Side-chain replacements in a minibinder against 5-formyltetrahydrofolate cyclo-ligase

The target is 5-formyltetrahydrofolate cyclo-ligase from Actinomycetota, an enzyme of folate metabolism.

Target sequence: MKADKAEAKRLLRQRLRQQREARYTEHNLLHLLDLPELAKASVIASYSSYGFEPDTEALNQELIVRGKTLLLPRINGETLEFVQWDGKIENFSYNKKIAEPIGTAWGESDAIDLILVPALAIDPDGYRLGQGGGYYDRALANLPAWRHGVVYNYERMEHDLPRESWDIPVNSW

Starting binder, 72 residues: MSLKDRISQAIVDTILSLIKKSNDEDELLELLSITKGLLSYYRQNRDYKFQFKFKSLKVKAERKIRKVREAQ

The predicted pose of the binder on its target:
Amino acid sequence: MKADKAEAKRLLRQRLRQQREARYTEHNLLHLLDLPELAKASVIASYSSYGFEPDTEALNQELIVRGKTLLLPRINGETLEFVQWDGKIENFSYNKKIAEPIGTAWGESDAIDLILVPALAIDPDGYRLGQGGGYYDRALANLPAWRHGVVYNYERMEHDLPRESWDIPVNSW
Amino acid sequence: MSLKDRISQAIVDTILSLIKKSNDEDELLELLSITKGLLSYYRQNRDYKFQFKFKSLKVKAERKIRKVREAQ
Repeated sequence: MKADKAEAKRLLRQRLRQQREARYTEHNLLHLLDLPELAKASVIASYSSYGFEPDTEALNQELIVRGKTLLLPRINGETLEFVQWDGKIENFSYNKKIAEPIGTAWGESDAIDLILVPALAIDPDGYRLGQGGGYYDRALANLPAWRHGVVYNYERMEHDLPRESWDIPVNSW
Repeated sequence: MSLKDRISQAIVDTILSLIKKSNDEDELLELLSITKGLLSYYRQNRDYKFQFKFKSLKVKAERKIRKVREAQ
């Protein structure tokens, strides 16, 4: 049962990643500036896109220009922490496969108003298929922010995705 | 740092410097075109660290072009 579900997720992730690569074109996510929950947010956790992920760079820079506090994720062991970024590429570490922000982790007592949650797919109830490391599921468990899922339009599924009872759906996508 | 990485970083540093110094829209448009080509190259080769750097340069060039146009 659990092993069968994990294998189904693994095969689906593989298919979705291949689809992303095949369909990738230049784009941005600036339309998200019109999302009311983002427009009113002061502290926003985004992500540093890589590979064929939906490209957040223009959005991240624009949020900074508009005076938002922009946070980006950094892996610390099995947990995900968030670090404020000022938009400068020198304030990233390049010691791992992907670039990560340099700085002091945003405190647990500090509010985050909205979080952009990367996913490979989102089902009709807002449940996500992620990359498989569980980092966002653990991060969202104690985070009262508005959760906005980020997928390509063709990754909005018409069918339920496999889920666990502890999975946390996004509020919008 | 590998030879490829040293060359890649030199290209990043050079393009960044030229974006900062230029107030010529035609020059900035050329820099943007070059940066987009490099971005595509590093993405396709799964060099995500340099993909990130060239993606950031692309956005900086686009914003500099906007500033130059608004000053005219």

The site on the target combines loops rich in nonpolar side chains (Tyr50, Phe52, Trp85, Ile89, Phe92, Tyr94) with a polar stretch (Asp55, Glu57, Gln61, Glu62) and two further acids, Glu21 and Glu26. The binder meets it mainly through helix 3, helped by helix 2. All structures and binding outcomes here are computed, and none is measured in an experiment. Each mutant is compared with the parent sequence, meaning the best design up to that point.

1. For Lys53Leu/Arg63Tyr, the model expects binding to hold. In helix 3, Leu53 keeps the lysine's contact with target Tyr94 and also reaches Ile89, while Tyr63 lies against target Val65 as the arginine does. Binder Lys49 loses its hydrogen bond to the Tyr94 backbone. Neither replacement is kept.

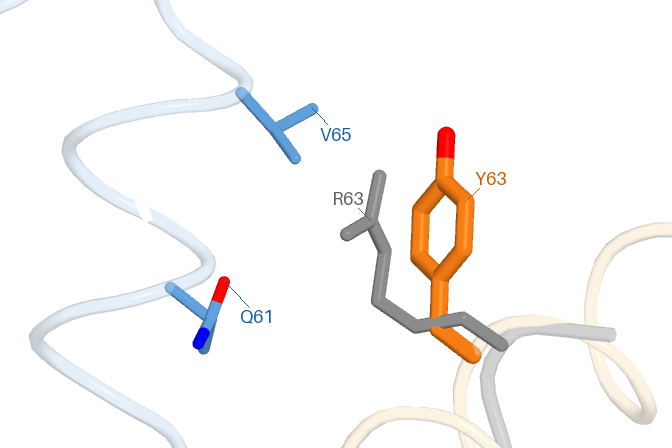
Arg63Tyr near target Gln61 and Val65, with the old side chain gray, the new one orange and target residues blue. In every panel, a dashed line is a polar contact in that particular model; some don't hold up in repeat predictions, and the text doesn't count them.

2. Lys58Gln is predicted to be strongly destabilizing for binding. This helix 3 lysine forms a salt bridge with target Glu26, where glutamine offers only a hydrogen bond. Positive charge probably matters here, especially as binder Glu62 also lies near that acid. Lys58 stays.

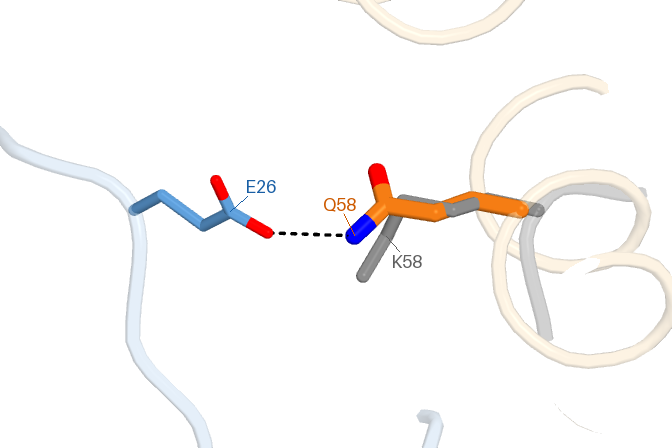
Lys58Gln beside target Glu26.

3. The binder with Ser56Tyr is expected to bind more avidly than the parent sequence. Serine, in helix 3, hydrogen-bonds to target Glu57. Tyrosine instead rests against Trp85 and Ile89 and bonds to the Gly87 backbone. Covering this nonpolar target surface plausibly outweighs losing both the serine's bond and the one from binder Lys49 to target Tyr94. Tyr56 is carried forward.

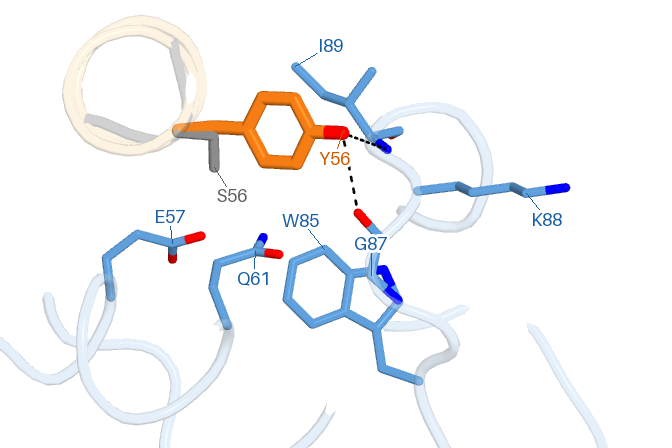
Ser56Tyr among target Glu57, Gln61, Trp85, Gly87, Lys88 and Ile89.

4. In the Arg46Ala mutant, the modelled interaction is strengthened. This binder loop position gives up a salt bridge with target Glu21, and alanine only grazes target Lys97. The contacts do not explain the gain, but evidently a salt bridge alone does not make a residue worth keeping. Ala46 joins the parent sequence.

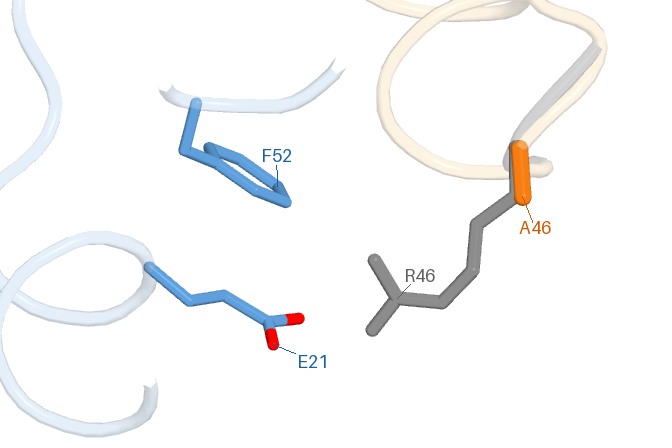
Arg46Ala with target Glu21 and Phe52.

5. If Tyr48Trp/Gln51Tyr is introduced, the predicted result is a large impairment. In helix 3, Trp48 still contacts target Tyr50 and Gly51 but loses Lys97 and Ile98. Tyr51 retains the hydrogen bond to the Gly51 backbone but loses the packing against Tyr50. Binder Phe52 shifts from target Trp85 to Ile89, and binder Lys55 gains a salt bridge with target Asp55. The larger rings may disturb a close fit, though their effects cannot be separated. Both are dropped.

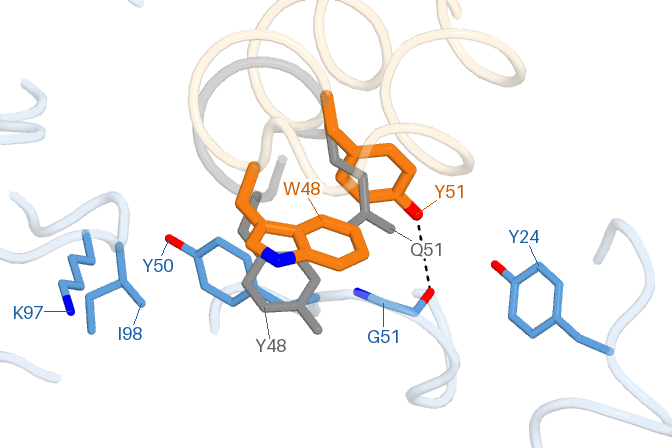
Tyr48Trp/Gln51Tyr with target Tyr24, Tyr50, Gly51, Lys97 and Ile98.

6. For Lys55Ser/Arg63Met, the model expects binding to rise. In helix 3, Lys55 hydrogen-bonds to target Ser49 and lies against Asp55 and Glu57, whereas serine scarcely reaches the two acids. Met63 trades the arginine's salt bridge with target Glu62 for faint contact with Gln61 and Val65. Binder Lys60 gains a hydrogen bond to Gln61. With so much direct contact lost, the reason for the gain is unclear, and neither replacement can take sole credit. Both are carried forward.

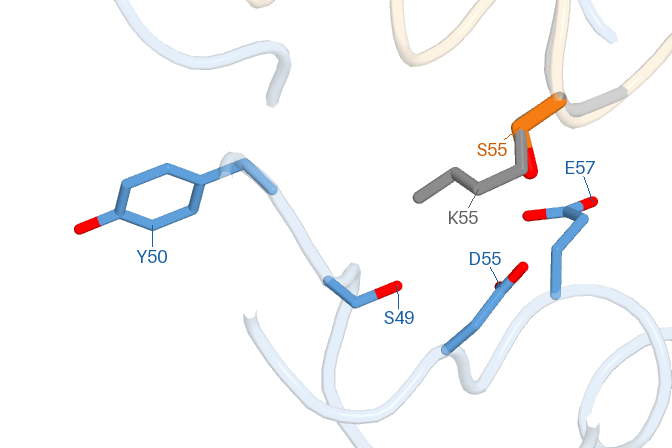
Lys55Ser with target Ser49, Tyr50, Asp55 and Glu57.

7. Lys53Tyr is computed to be destabilizing for binding. Both side chains contact target Ile89 and Tyr94, but in the mutant, binder Tyr48 loses target Lys97 and binder Phe52 loses Tyr94. The rigid ring may unsettle its neighbors. Lys53 remains.

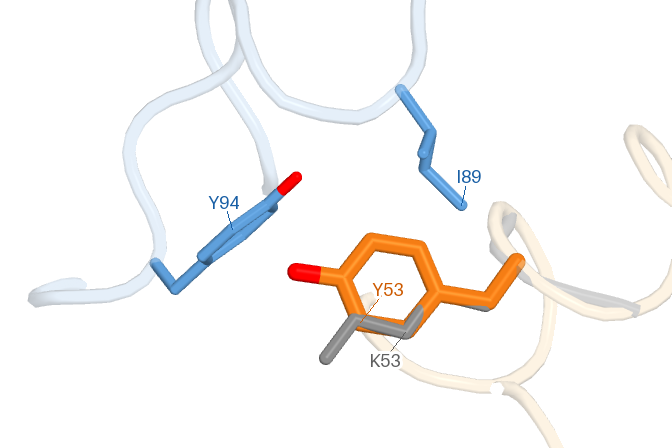
Lys53Tyr beside target Ile89 and Tyr94.

8. The binder with Lys36Asn is predicted to bind about as avidly as the parent sequence. Lys36, in helix 2, forms a salt bridge with target Glu26, while asparagine makes no lasting contact. Binder Arg43 takes up a bridge to Glu26, and binder Glu62 no longer sits close to it, which may compensate. The parent sequence is unchanged.

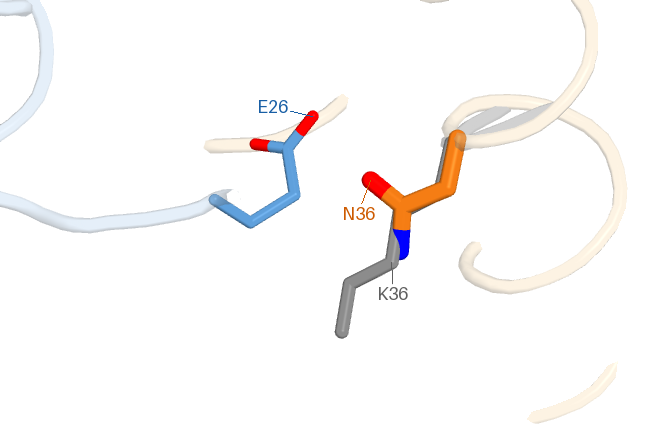
Lys36Asn with target Glu26.

9. In the Lys58Asp mutant, the predicted interaction is greatly weakened. Lys58 now only brushes target Glu26 and Asp55, yet with aspartate the model cannot place the binder reliably. Together with Lys58Gln, this suggests that a positive charge near these acids helps even without close contact. The replacement is rejected.

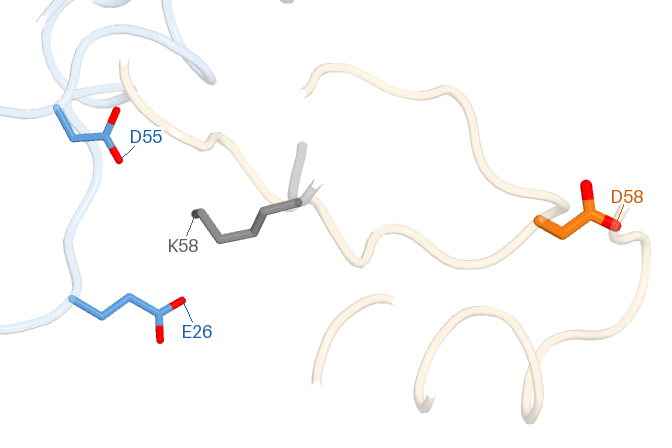
Lys58Asp with target Glu26 and Asp55, the mutant laid onto the pose of the parent sequence.

10. If Lys36Tyr/Tyr48Thr is introduced, the model foresees a severe impairment. The binder adopts a different pose. Position 36 leaves target Glu26 for Ile89 and Tyr94, and position 48 abandons target Tyr50, Gly51, Lys97 and Ile98 for a glancing contact with Glu26. Losing the Tyr48 ring is a plausible cause, but the new ring at 36 may also favor the shift. Neither is kept.

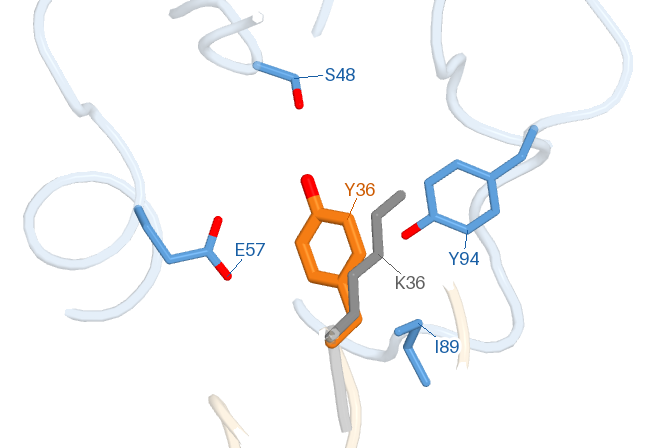
Lys36Tyr with target Ser48, Glu57, Ile89 and Tyr94, the old binder laid onto the new pose.

11. For Leu16Met, the model expects binding to stay level. From helix 1, methionine settles against target Ile89, which leucine hardly reaches. The added contact brings no evident benefit, and Leu16 stays.

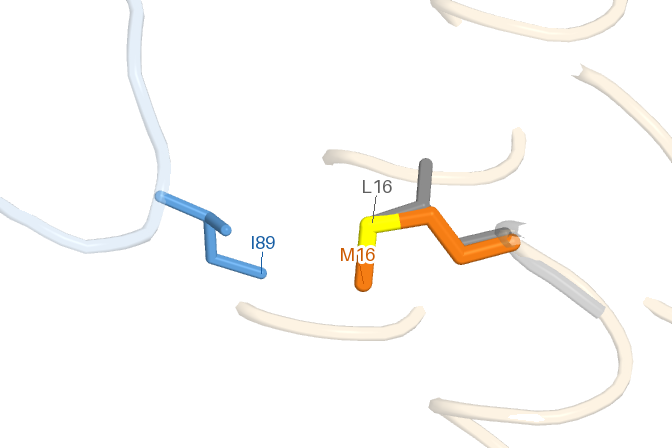
Leu16Met beside target Ile89.

12. Lys36Gln/Lys49Arg is predicted to be neutral for binding. Gln36 loses the salt bridge with target Glu26. Arg49, in helix 3, keeps the contact with target Tyr94 and adds a hydrogen bond to its backbone. The effects may cancel, or both may be small. Neither replacement is adopted.

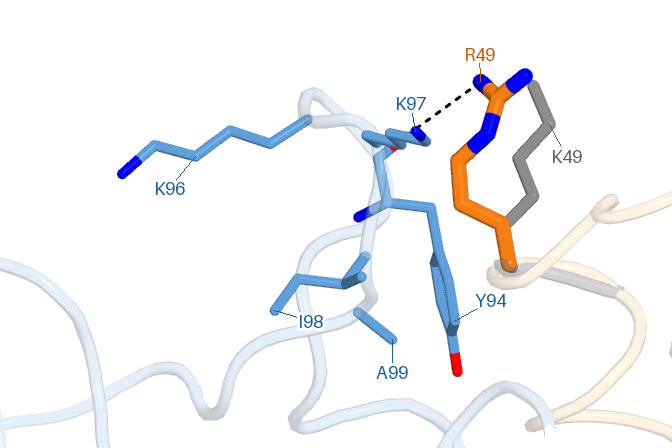
Lys49Arg with target Tyr94, Lys96, Lys97, Ile98 and Ala99.

13. The binder with Tyr56Gln is expected to bind about as avidly as the parent sequence. Glutamine still lies against target Trp85 and Ile89, and it hydrogen-bonds to Glu57 and Gln61 in place of Gly87. Binder Lys60 loses its own bond to Gln61. An aromatic ring appears unnecessary here, though Tyr56 is retained.

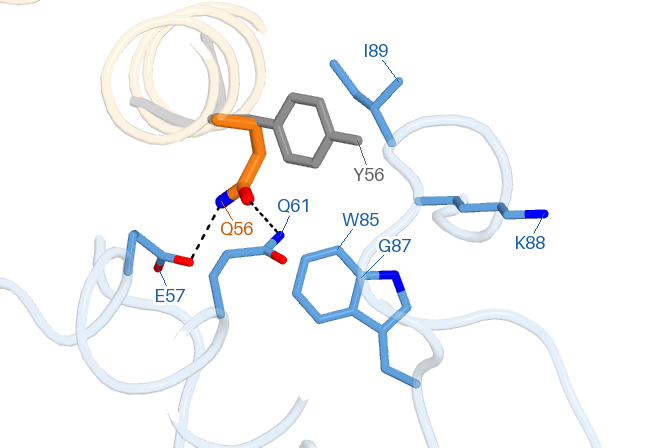
Tyr56Gln among target Glu57, Gln61, Trp85, Gly87, Lys88 and Ile89.

14. In the Leu16Ile/Tyr56Phe mutant, the modelled interaction is preserved. Ile16 has no persistent target contact. Phe56 loses the bond to target Gly87, but keeps Trp85 and Ile89 and adds packing and a backbone hydrogen bond with Gln61. Binder Ser55 and Met63 settle against target Glu57 and Gln61, respectively. The tyrosine hydroxyl seems dispensable. The parent sequence stands.

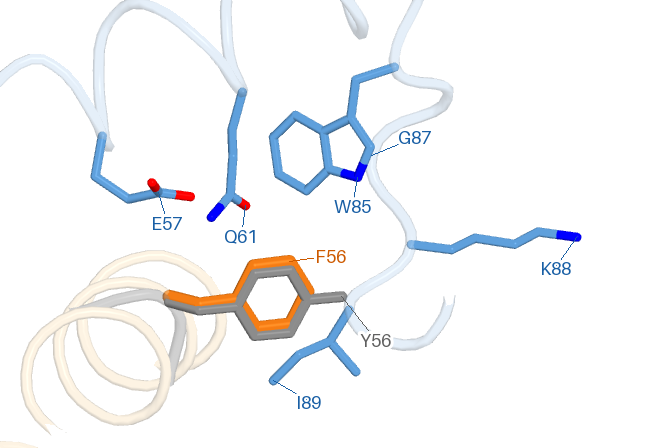
Tyr56Phe among target Glu57, Gln61, Trp85, Gly87, Lys88 and Ile89.

15. If Tyr56Ile is introduced, the prediction is essentially no change. Isoleucine contacts target Glu57, Trp85 and Ile89, while binder Lys60 takes over the bond to the Gly87 backbone. Binder Phe52 and Ser55 gain contacts with target Ser48 and Glu57, respectively. Reaching Trp85 and Ile89 is what tyrosine, glutamine, phenylalanine and isoleucine share and serine lacks, so it is probably what matters. Tyr56 stays.

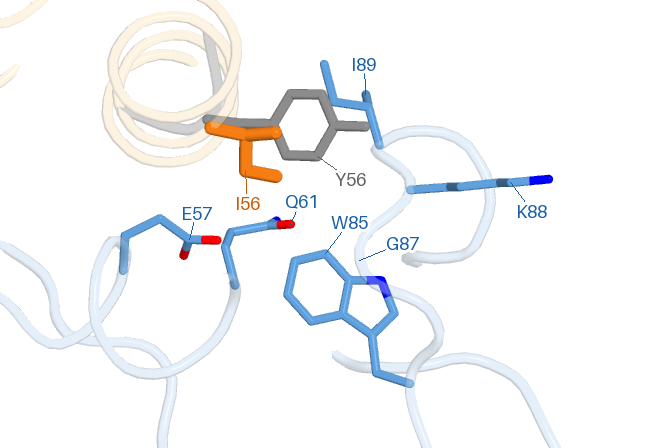
Tyr56Ile among target Glu57, Gln61, Trp85, Gly87, Lys88 and Ile89.

The best design overall is mutant 6, which carries Arg46Ala/Lys55Ser/Ser56Tyr/Arg63Met. It is predicted to bind far better than the starting binder, and its interface is modelled with confidence.

Final sequence: MSLKDRISQAIVDTILSLIKKSNDEDELLELLSITKGLLSYYRQNADYKFQFKFSYLKVKAEMKIRKVREAQ

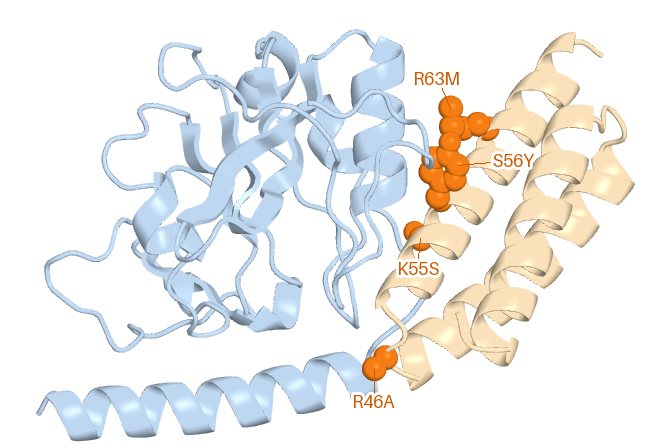
The final complex, target pale blue and binder pale orange, with the side chains of Arg46Ala/Lys55Ser/Ser56Tyr/Arg63Met as orange spheres.

Against this target, the predictions favor a helix 3 fitted closely to the nonpolar loops. Binder Tyr48 and Gln51 cover target Tyr50 and Gly51, with Arg43 of helix 2 alongside. Binder Phe52, which is never varied, lies against target Trp85, Phe92, Tyr94 and Ala99. Position 56 does best with a side chain large enough to reach target Trp85 and Ile89, aromatic or otherwise, and position 58 with a positive charge near target Glu26. Alanine is favored over arginine at 46, as is the pair Ser55 and Met63 over lysine and arginine. Binder positions 16 and 49 tolerate similar side chains, and 36 tolerates an amide. The predictions disfavor neutralizing or reversing the charge at 58, placing tyrosine at 53, enlarging 48 and 51 together, and combining threonine at 48 with tyrosine at 36.